# Side-chain replacements in a nanobody directed at a DUF427 domain

A surface built from strands and loops poses a mixed chemical problem: a binder must cover nonpolar side chains without stranding the charged groups and backbone amides among them, which need water or another hydrogen-bonding partner. The site examined here, on a DUF427 domain-containing protein from Actinomycetota, was of this kind. All structures were computed, and every statement about binding is a prediction from a modelled interface score, not a measurement.

Target sequence: MTKAVFDGVVLAESDDVKVVEGMTYFPLESLTEGVLLDSPTTSRCVWKGKARYWHVQGKSEIATDAAFAYEKPWPLARRLVSDRVAFWQGVEVVED

Starting nanobody (VHH): QVQLQESGGGLVQPGGSLRLSCAASGFTFSDYLMSWVRQAPGEGREWVSSISSGGSRTYYADSVKGRFTIARDNVKNTLYLLMDSLKSDDTAVYYCARNDVDSGRLSWGQGTQVTVSS

Folding the sequences together gives this model.
């Protein structure tokens, strides 16, 4: 069982994660309700495509742009990152 | 026992202003980040704004940035949303929300209606 945790809040928990370039990707359906806040931030990866970002809500703080997903991944990435979200920037990923 | 009660909504003309309040009880208000969320008829809930537990950091959705101001008073356990330059697209029920760490869901109040029409 893999969990993503920020500021005392479990953001996602799943046995079905993918690790790509050191980032753990959780199924979208494993997200805790209400933990992602809209952000205008995007970035581009040369083989995965365009990433969309969200802020992550904890108990007392927000982690700015700490979640991202590739909503329309390019062909080589589709089986790895489609319909998944990854976390970084202060989010802890732990395994049981 | 978390209780959140929104007030201050009403009918206002485009370009007008309103100040929403949310009275909080049943938890240590100053320990929590608080948010405003809104829901227009037939639509999903849309995040509007958030404020850190101490009040020093504020965040806004792009659709309201520059027009809305979030604030809190940790002595009175009250969250505020000052809404200026209101538009018809702002018509919604506005909810005060807190992350419920124990259940993994947000706690919501009953909401206050804001209607912007000519």
């Amino acid at each position: 069982m893999t969990k993503a945790v920020f500021d005392g809040v479990v953001l996602a928990e799943s046995d079905d994660v993918k690790v790509v370039e050191g980032m753990t990707y959780f199924p979208l359906e494993s997200l805790t309700e209400g933990v992602l806040l809209d952000s205008p931030t995007t970035s581009r990866c040369v083989w995965k495509g365009k990433a969309r970002y969200w802020h992550v809500q904890g108990k007392s703080e927000i982690a700015t742009d700490a979640a991202f997903a590739y909503e329309k991944p390019w062909p080589l990435a589709r089986r790895l990152v489609s319909d998944r979200v990854a976390f970084w920037q202060g989010v802890e990923v732990v395994e049981d | 026992q978390v209780q959140l009660q929104e007030s201050g909504g009403g009918l206002v003309q485009p370009g007008g202003s309103l100040r929403l309040s949310c009275a909080a009880s049943g938890f240590t208000f100053s320990d929590y980040l608080m948010s405003w969320v809104r829901q227009a008829p037939g639509e999903g809930r849309e995040w509007v704004s958030s404020i850190s537990s101490g009040g020093s950091r504020t965040y806004y959705a792009d659709s309201v940035k520059g027009r809305f101001t979030i604030a809190r008073d940790n002595v009175k356990n009250t969250l505020y949303l000052l809404m200026d330059s209101l538009k018809s697209d702002d018509t919604a029920v506005y909810y005060c929300a807190r992350n419920d760490v124990d259940s993994g869901r947000l706690s919501w109040g009953q909401g206050t209606q804001v209607t912007v029409s000519s």

Residues are numbered sequentially along each chain, not by an antibody scheme. All replacements were in the nanobody, and each candidate was compared with the parent sequence, the best design up to that point.

## 1. Ser52Asn + Asn99Phe

The first candidate altered Ser52 in CDR2 and Asn99 in CDR3. Neither had assignable contacts, because the starting nanobody could not be placed reliably on the target. The candidate ranked far higher and became the parent sequence.

Asn52 lay against target Glu61 and hydrogen-bonded to it, while Phe99 rested on target Val9 and Thr32. A ring covering nonpolar surface and a polar contact in a second loop may together have anchored the nanobody, although their contributions were not separated.

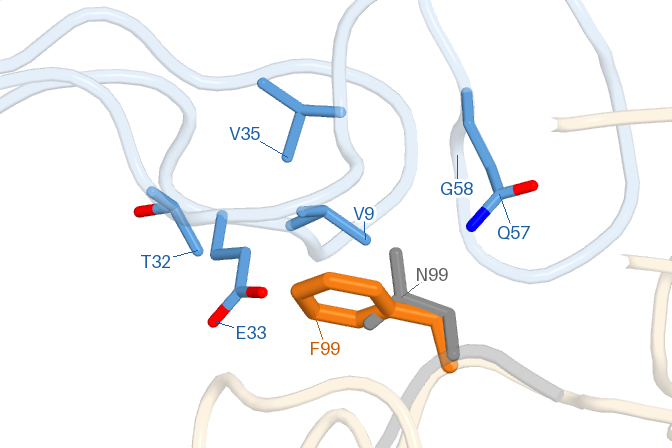
Asn99Phe near target Val9, Thr32, Val35 and Gln57, with the old side chain gray, the new one orange and target residues blue. Dashes in these pictures mark polar contacts in a single prediction; the description keeps to bonds found in a majority of the models.

## 2. Ser103Asp + Gly104Asn

In CDR3, Ser103 had no persistent contact and Gly104 only grazed target Thr32. Replacing both gave a large predicted gain, and the pair was carried forward.

Asn104 met target Val10 and hydrogen-bonded to its backbone and to target Thr32. Asp103 found no lasting partner, so the new amide is the likelier contributor. Target Gln57 gained contact with binder Phe99 while losing it with binder Leu33 and Ser35.

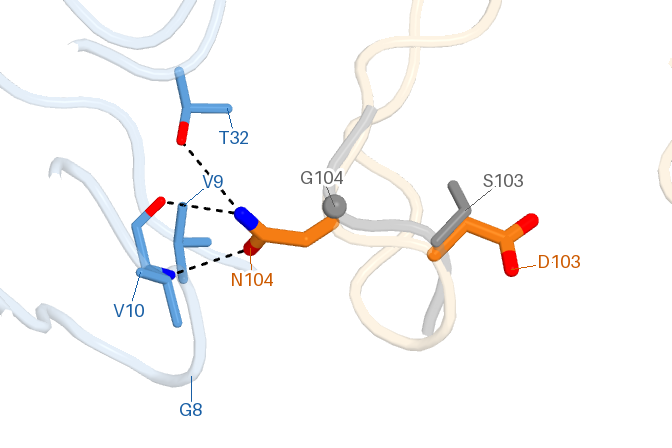
Ser103Asp + Gly104Asn beside target Gly8, Val9, Val10 and Thr32.

## 3. Ser50Thr + Tyr59Val

Within CDR2, Ser50 lightly brushed target Leu37 and Ile62, and Tyr59 leaned on that same isoleucine. The candidate ranked about level with the parent sequence, which was retained.

Thr50 pressed against both aliphatic residues, and Val59 met target His55. Elsewhere, binder Arg57 gained a hydrogen bond to target Thr64, but packing on target Glu61 and Pro40 diminished. These changes may have cancelled out.

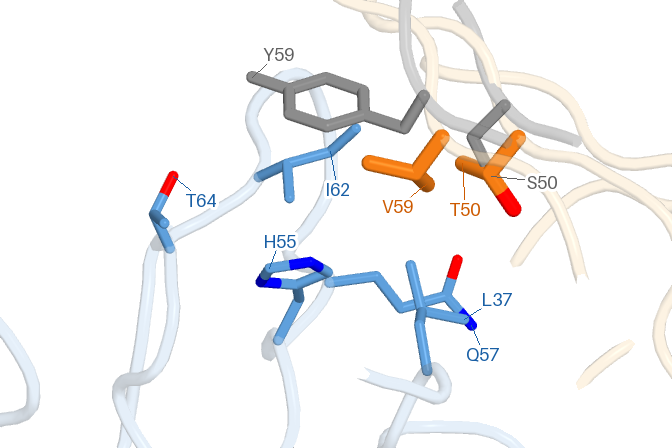
Ser50Thr + Tyr59Val with target Leu37, His55, Ile62 and Thr64.

## 4. Asn52Ser + Phe99Tyr

Asn52, the hydrogen-bonding partner of target Glu61, reverted to serine, and a hydroxyl was added to Phe99, which sat among target Val9, Thr32, Val35 and Gln57. This candidate was predicted to bind more weakly.

Tyr99 kept only target Val9, and Ser52 scarcely reached target Ser60 and Glu61. The hydroxyl may have been hard to accommodate in a partly nonpolar patch, though the shorter residue at position 52 could also have mattered.

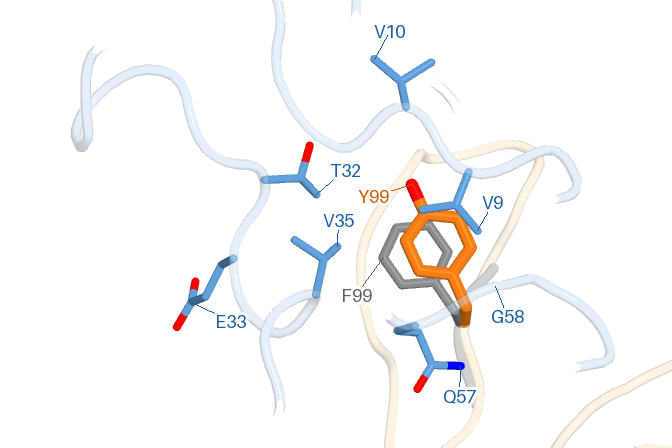
Phe99Tyr among target Val9, Thr32, Val35 and Gln57.

## 5. Ser50Tyr + Arg57Asn

Both CDR2 residues had made only marginal contacts, Ser50 with target Leu37 and Ile62, and Arg57 with target Glu61 and Thr64. The double replacement was inferior by the score.

Tyr50 contacted target Leu37, Gln57 and Ile62 and hydrogen-bonded to the backbone of target Gly34. However, binder Trp47, Asp62 and Phe99 lost target Asp38, Pro40 and Gln57, respectively, suggesting that the ring made room for itself at their expense. Asn57 remained peripheral.

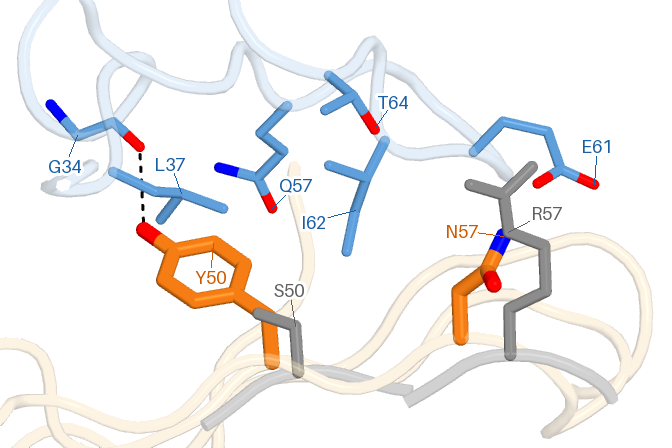
Ser50Tyr + Arg57Asn with target Gly34, Leu37, Gln57, Glu61 and Ile62.

## 6. Asn52Arg

Arginine took the place of Asn52, which both touched and hydrogen-bonded to target Glu61. Predicted binding was essentially unchanged, and asparagine stayed.

Arg52 lay against the glutamate without a hydrogen bond or salt bridge, and binder Leu33 regained target Gln57. Opposite charges thus brought no evident benefit, and the Asn52 hydrogen bond appeared dispensable.

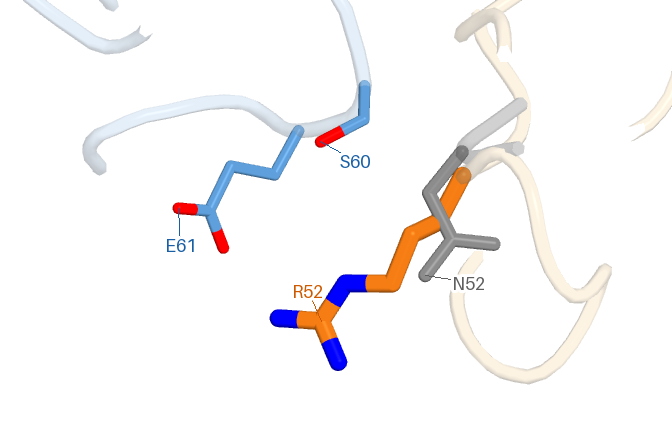
Asn52Arg next to target Ser60 and Glu61.

## 7. Val101Tyr + Asn104His

Two CDR3 residues were exchanged for rings: Val101, which contacted target Lys59, and Asn104, which bonded to target Val10 and Thr32. The candidate ranked far lower.

No reliable binding arrangement remained, so contacts could not explain the result. Added bulk and loss of the amide's hydrogen bonds are both possible causes.

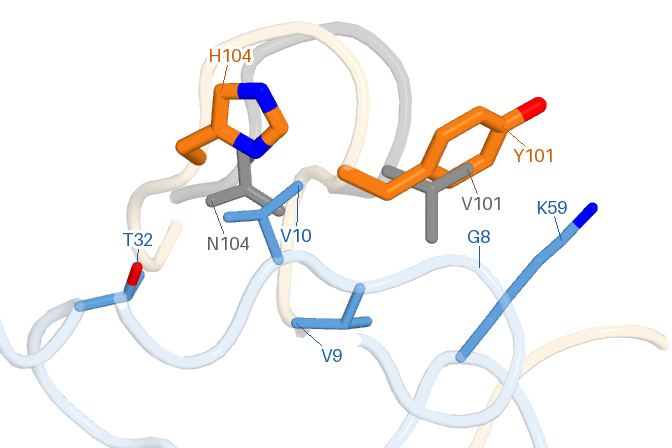
Val101Tyr + Asn104His with target Val10, Thr32 and Lys59.

## 8. Ser35Tyr

Ser35 of CDR1, in glancing contact with target Gln57, was enlarged to tyrosine. The replacement was expected to reduce affinity.

Tyr35 hydrogen-bonded to target Gln57 and the backbone of target Gly34, and binder Ser50 and Tyr59 also gained contacts. Yet binder Phe99 lost target Val35, and binder Trp47 and Asp62 lost target Asp38 and Pro40. Because new hydrogen bonds largely replace bonds to water, they may not have repaid the disturbed packing.

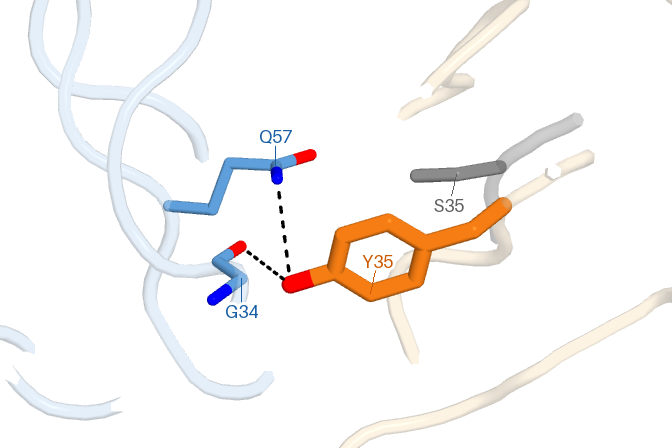
Ser35Tyr beside target Gly34 and Gln57.

## 9. Phe99His + Asn104Val

This candidate put a polar ring in place of Phe99, the neighbour of target Val9, Thr32, Val35 and Gln57, and removed the Asn104 amide that bonded to target Val10 and Thr32. A large predicted loss followed.

His99 kept three of those four neighbours and hydrogen-bonded to the backbone of target Glu33. Val104 still touched target Val10, but both hydrogen bonds were gone. Their absence, the cost of burying imidazole against valines, or both could account for the outcome.

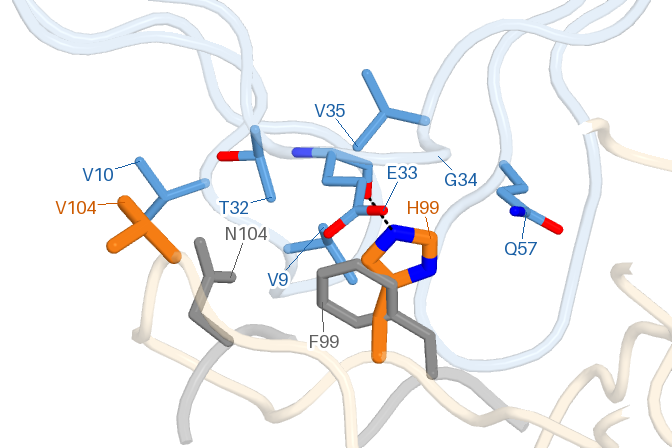
Phe99His + Asn104Val with target Val9, Val10, Thr32, Glu33 and Val35.

## 10. Leu33Ala

Leu33 in CDR1 lay along target Ser60, Glu61 and Ile62 and shared a main-chain hydrogen bond with target Lys59. Truncation to alanine was superior by the score, and this candidate became the parent sequence.

Ala33 kept the main-chain bond and the contact with target Ser60. Binder Ser53 and Tyr59 gained hydrogen bonds to the backbone of target Ser60 and Ile62, respectively, and Tyr59 also reached target His55. The smaller side chain probably let this target loop settle closer to CDR2.

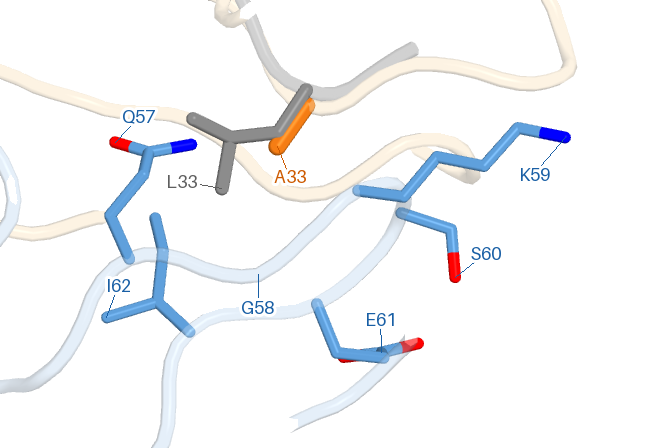
Leu33Ala alongside the target loop from Gln57 to Ile62.

## 11. Asp31Thr + Phe99Leu

Asp31 in CDR1 only skimmed target Lys59 and Ser60, whereas Phe99 engaged target Val9, Thr32, Val35 and Gln57. With threonine and leucine in their places, the nanobody was predicted to bind much more weakly.

Thr31 was as peripheral as the aspartate, but Leu99 lacked the contacts with target Thr32 and Val35. This suggests that hydrophobicity alone was insufficient without the breadth of a ring, although an effect of Thr31 was not excluded.

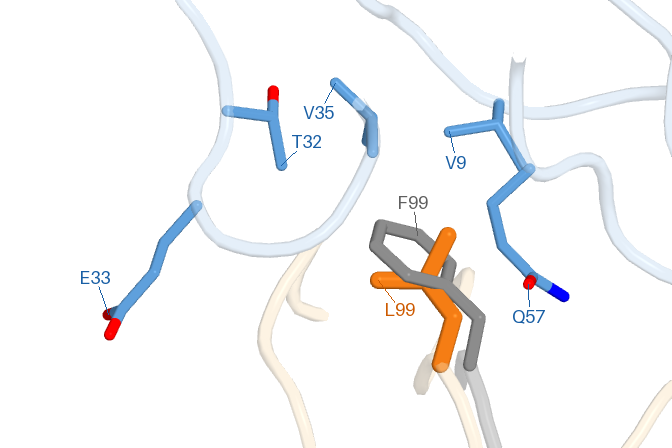
Phe99Leu among target Val9, Thr32, Val35 and Gln57.

## 12. Asp31His + Ala33Ile

Histidine replaced Asp31, at the fringe of target Lys59 and Ser60, and isoleucine replaced Ala33, which engaged both directly. The result was far inferior by the score.

His31 stayed marginal, while Ile33 spread along target Gln57 to Ile62. Binder Tyr59 lost its bond to the target Ile62 backbone and its packing on target Thr64, and binder Asn52 no longer rested on target Glu61. Renewed bulk at position 33 plausibly held the loop away from CDR2.

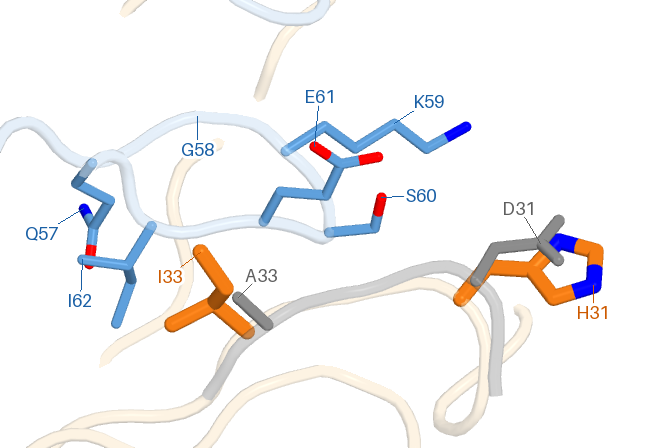
Asp31His + Ala33Ile with target residues Gln57 to Ile62.

## 13. Phe99Lys + Asp103Ala

Lysine was introduced where Phe99 had covered target Val9, Thr32, Val35 and Gln57, and alanine replaced Asp103, which had no regular partner. The pair was expected to reduce affinity sharply.

Lys99 hydrogen-bonded to the backbone of target Glu33 but packed only on target Val9, and binder Asn104 lost its packing on target Val10. A flexible, charged chain was probably a poor substitute for the ring. Ala103 made no stable contact, though an indirect effect remained possible.

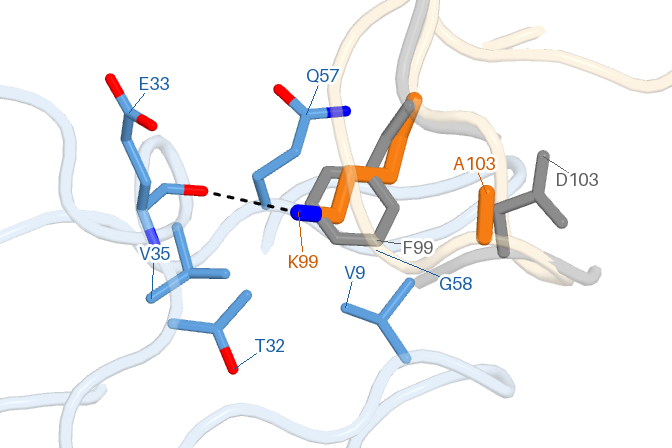
Phe99Lys + Asp103Ala with target Val9, Thr32, Glu33 and Val35.

## 14. Asn104Ile

Asn104, hydrogen-bonded to target Thr32 and the target Val10 backbone, was changed on its own to isoleucine. The candidate ranked lower.

Ile104 touched target Thr32 but made neither bond and no longer met target Val10. This isolated replacement supported the inference that the position benefits from a compact hydrogen-bonding group.

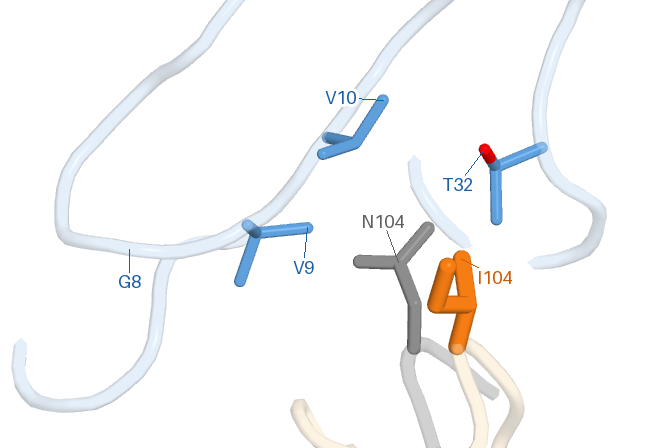
Asn104Ile beside target Gly8, Val9, Val10 and Thr32.

## 15. Ser50Arg + Arg57Trp

In the current parent sequence, Ser50 contacted target Ile62 and Arg57 hydrogen-bonded to target Thr64. Replacing them with arginine and tryptophan produced a large predicted loss.

Arg50 bonded to target Gln57 and the backbone of target Gly34 and Leu36, and Trp57 lay on target His55 and Ile62. The nanobody shifted, however, and its framework Trp47 left target Leu37 and Asp38. The larger side chains apparently could not fit the previous arrangement.

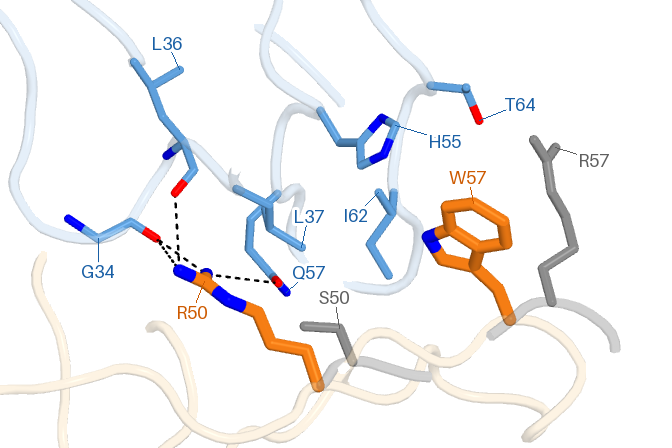
Ser50Arg + Arg57Trp with target Gly34, Leu36, Leu37, His55, Gln57 and Ile62.

## 16. Asp31Glu

Asp31, just within reach of target Lys59 and Ser60, was lengthened by one methylene. The candidate ranked about the same and was not adopted.

Glu31 formed a salt bridge with target Lys59. At the edge of an interface, competition from water and the cost of ordering two flexible chains may cancel such an attraction.

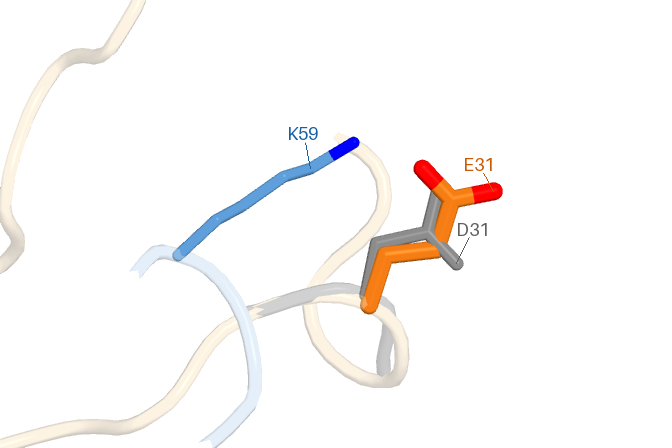
Asp31Glu next to target Lys59.

## The resulting design and the preferences of the site

Candidate 10 was the best overall, carrying Leu33Ala + Ser52Asn + Asn99Phe + Ser103Asp + Gly104Asn. It ranked far higher than the starting nanobody, and its interface was predicted with confidence.

Final sequence: QVQLQESGGGLVQPGGSLRLSCAASGFTFSDYAMSWVRQAPGEGREWVSSINSGGSRTYYADSVKGRFTIARDNVKNTLYLLMDSLKSDDTAVYYCARFDVDDNRLSWGQGTQVTVSS

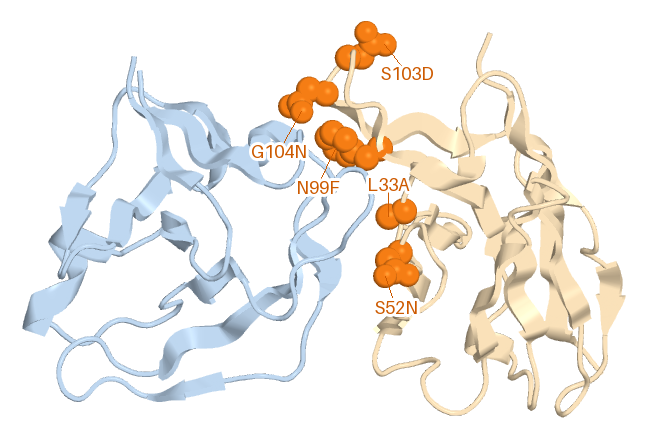
The whole final complex, with the target pale blue, the binder pale orange and side chains that differ from the start as orange spheres.

In CDR3, the predictions favored a broad, nonpolar ring, Phe99, against target Val9, Thr32, Val35 and Gln57. Candidates with tyrosine, histidine, leucine or lysine there all ranked lower, although each carried a second replacement. They also favored a small amide, Asn104, bonded to target Thr32 and the target Val10 backbone.

Along target Lys59 to Thr64, the predictions favored a small residue at binder position 33, which appeared to let binder Ser53 and Tyr59 bond to the target backbone. Binder Tyr32 and Val101 flanked target Lys59, binder Asn52 and Arg57 bonded to target Glu61 and Thr64, and framework Trp47 covered target Leu37 and Asp38. Arginine at position 52 and glutamate at position 31 were tolerated without predicted benefit.

The predictions disfavored bulky side chains at binder positions 33, 35 and 50, and aliphatic ones at position 104. Added bulk repeatedly made new contacts while displacing established ones, so a replacement at this site is best judged by its effect on the whole interface.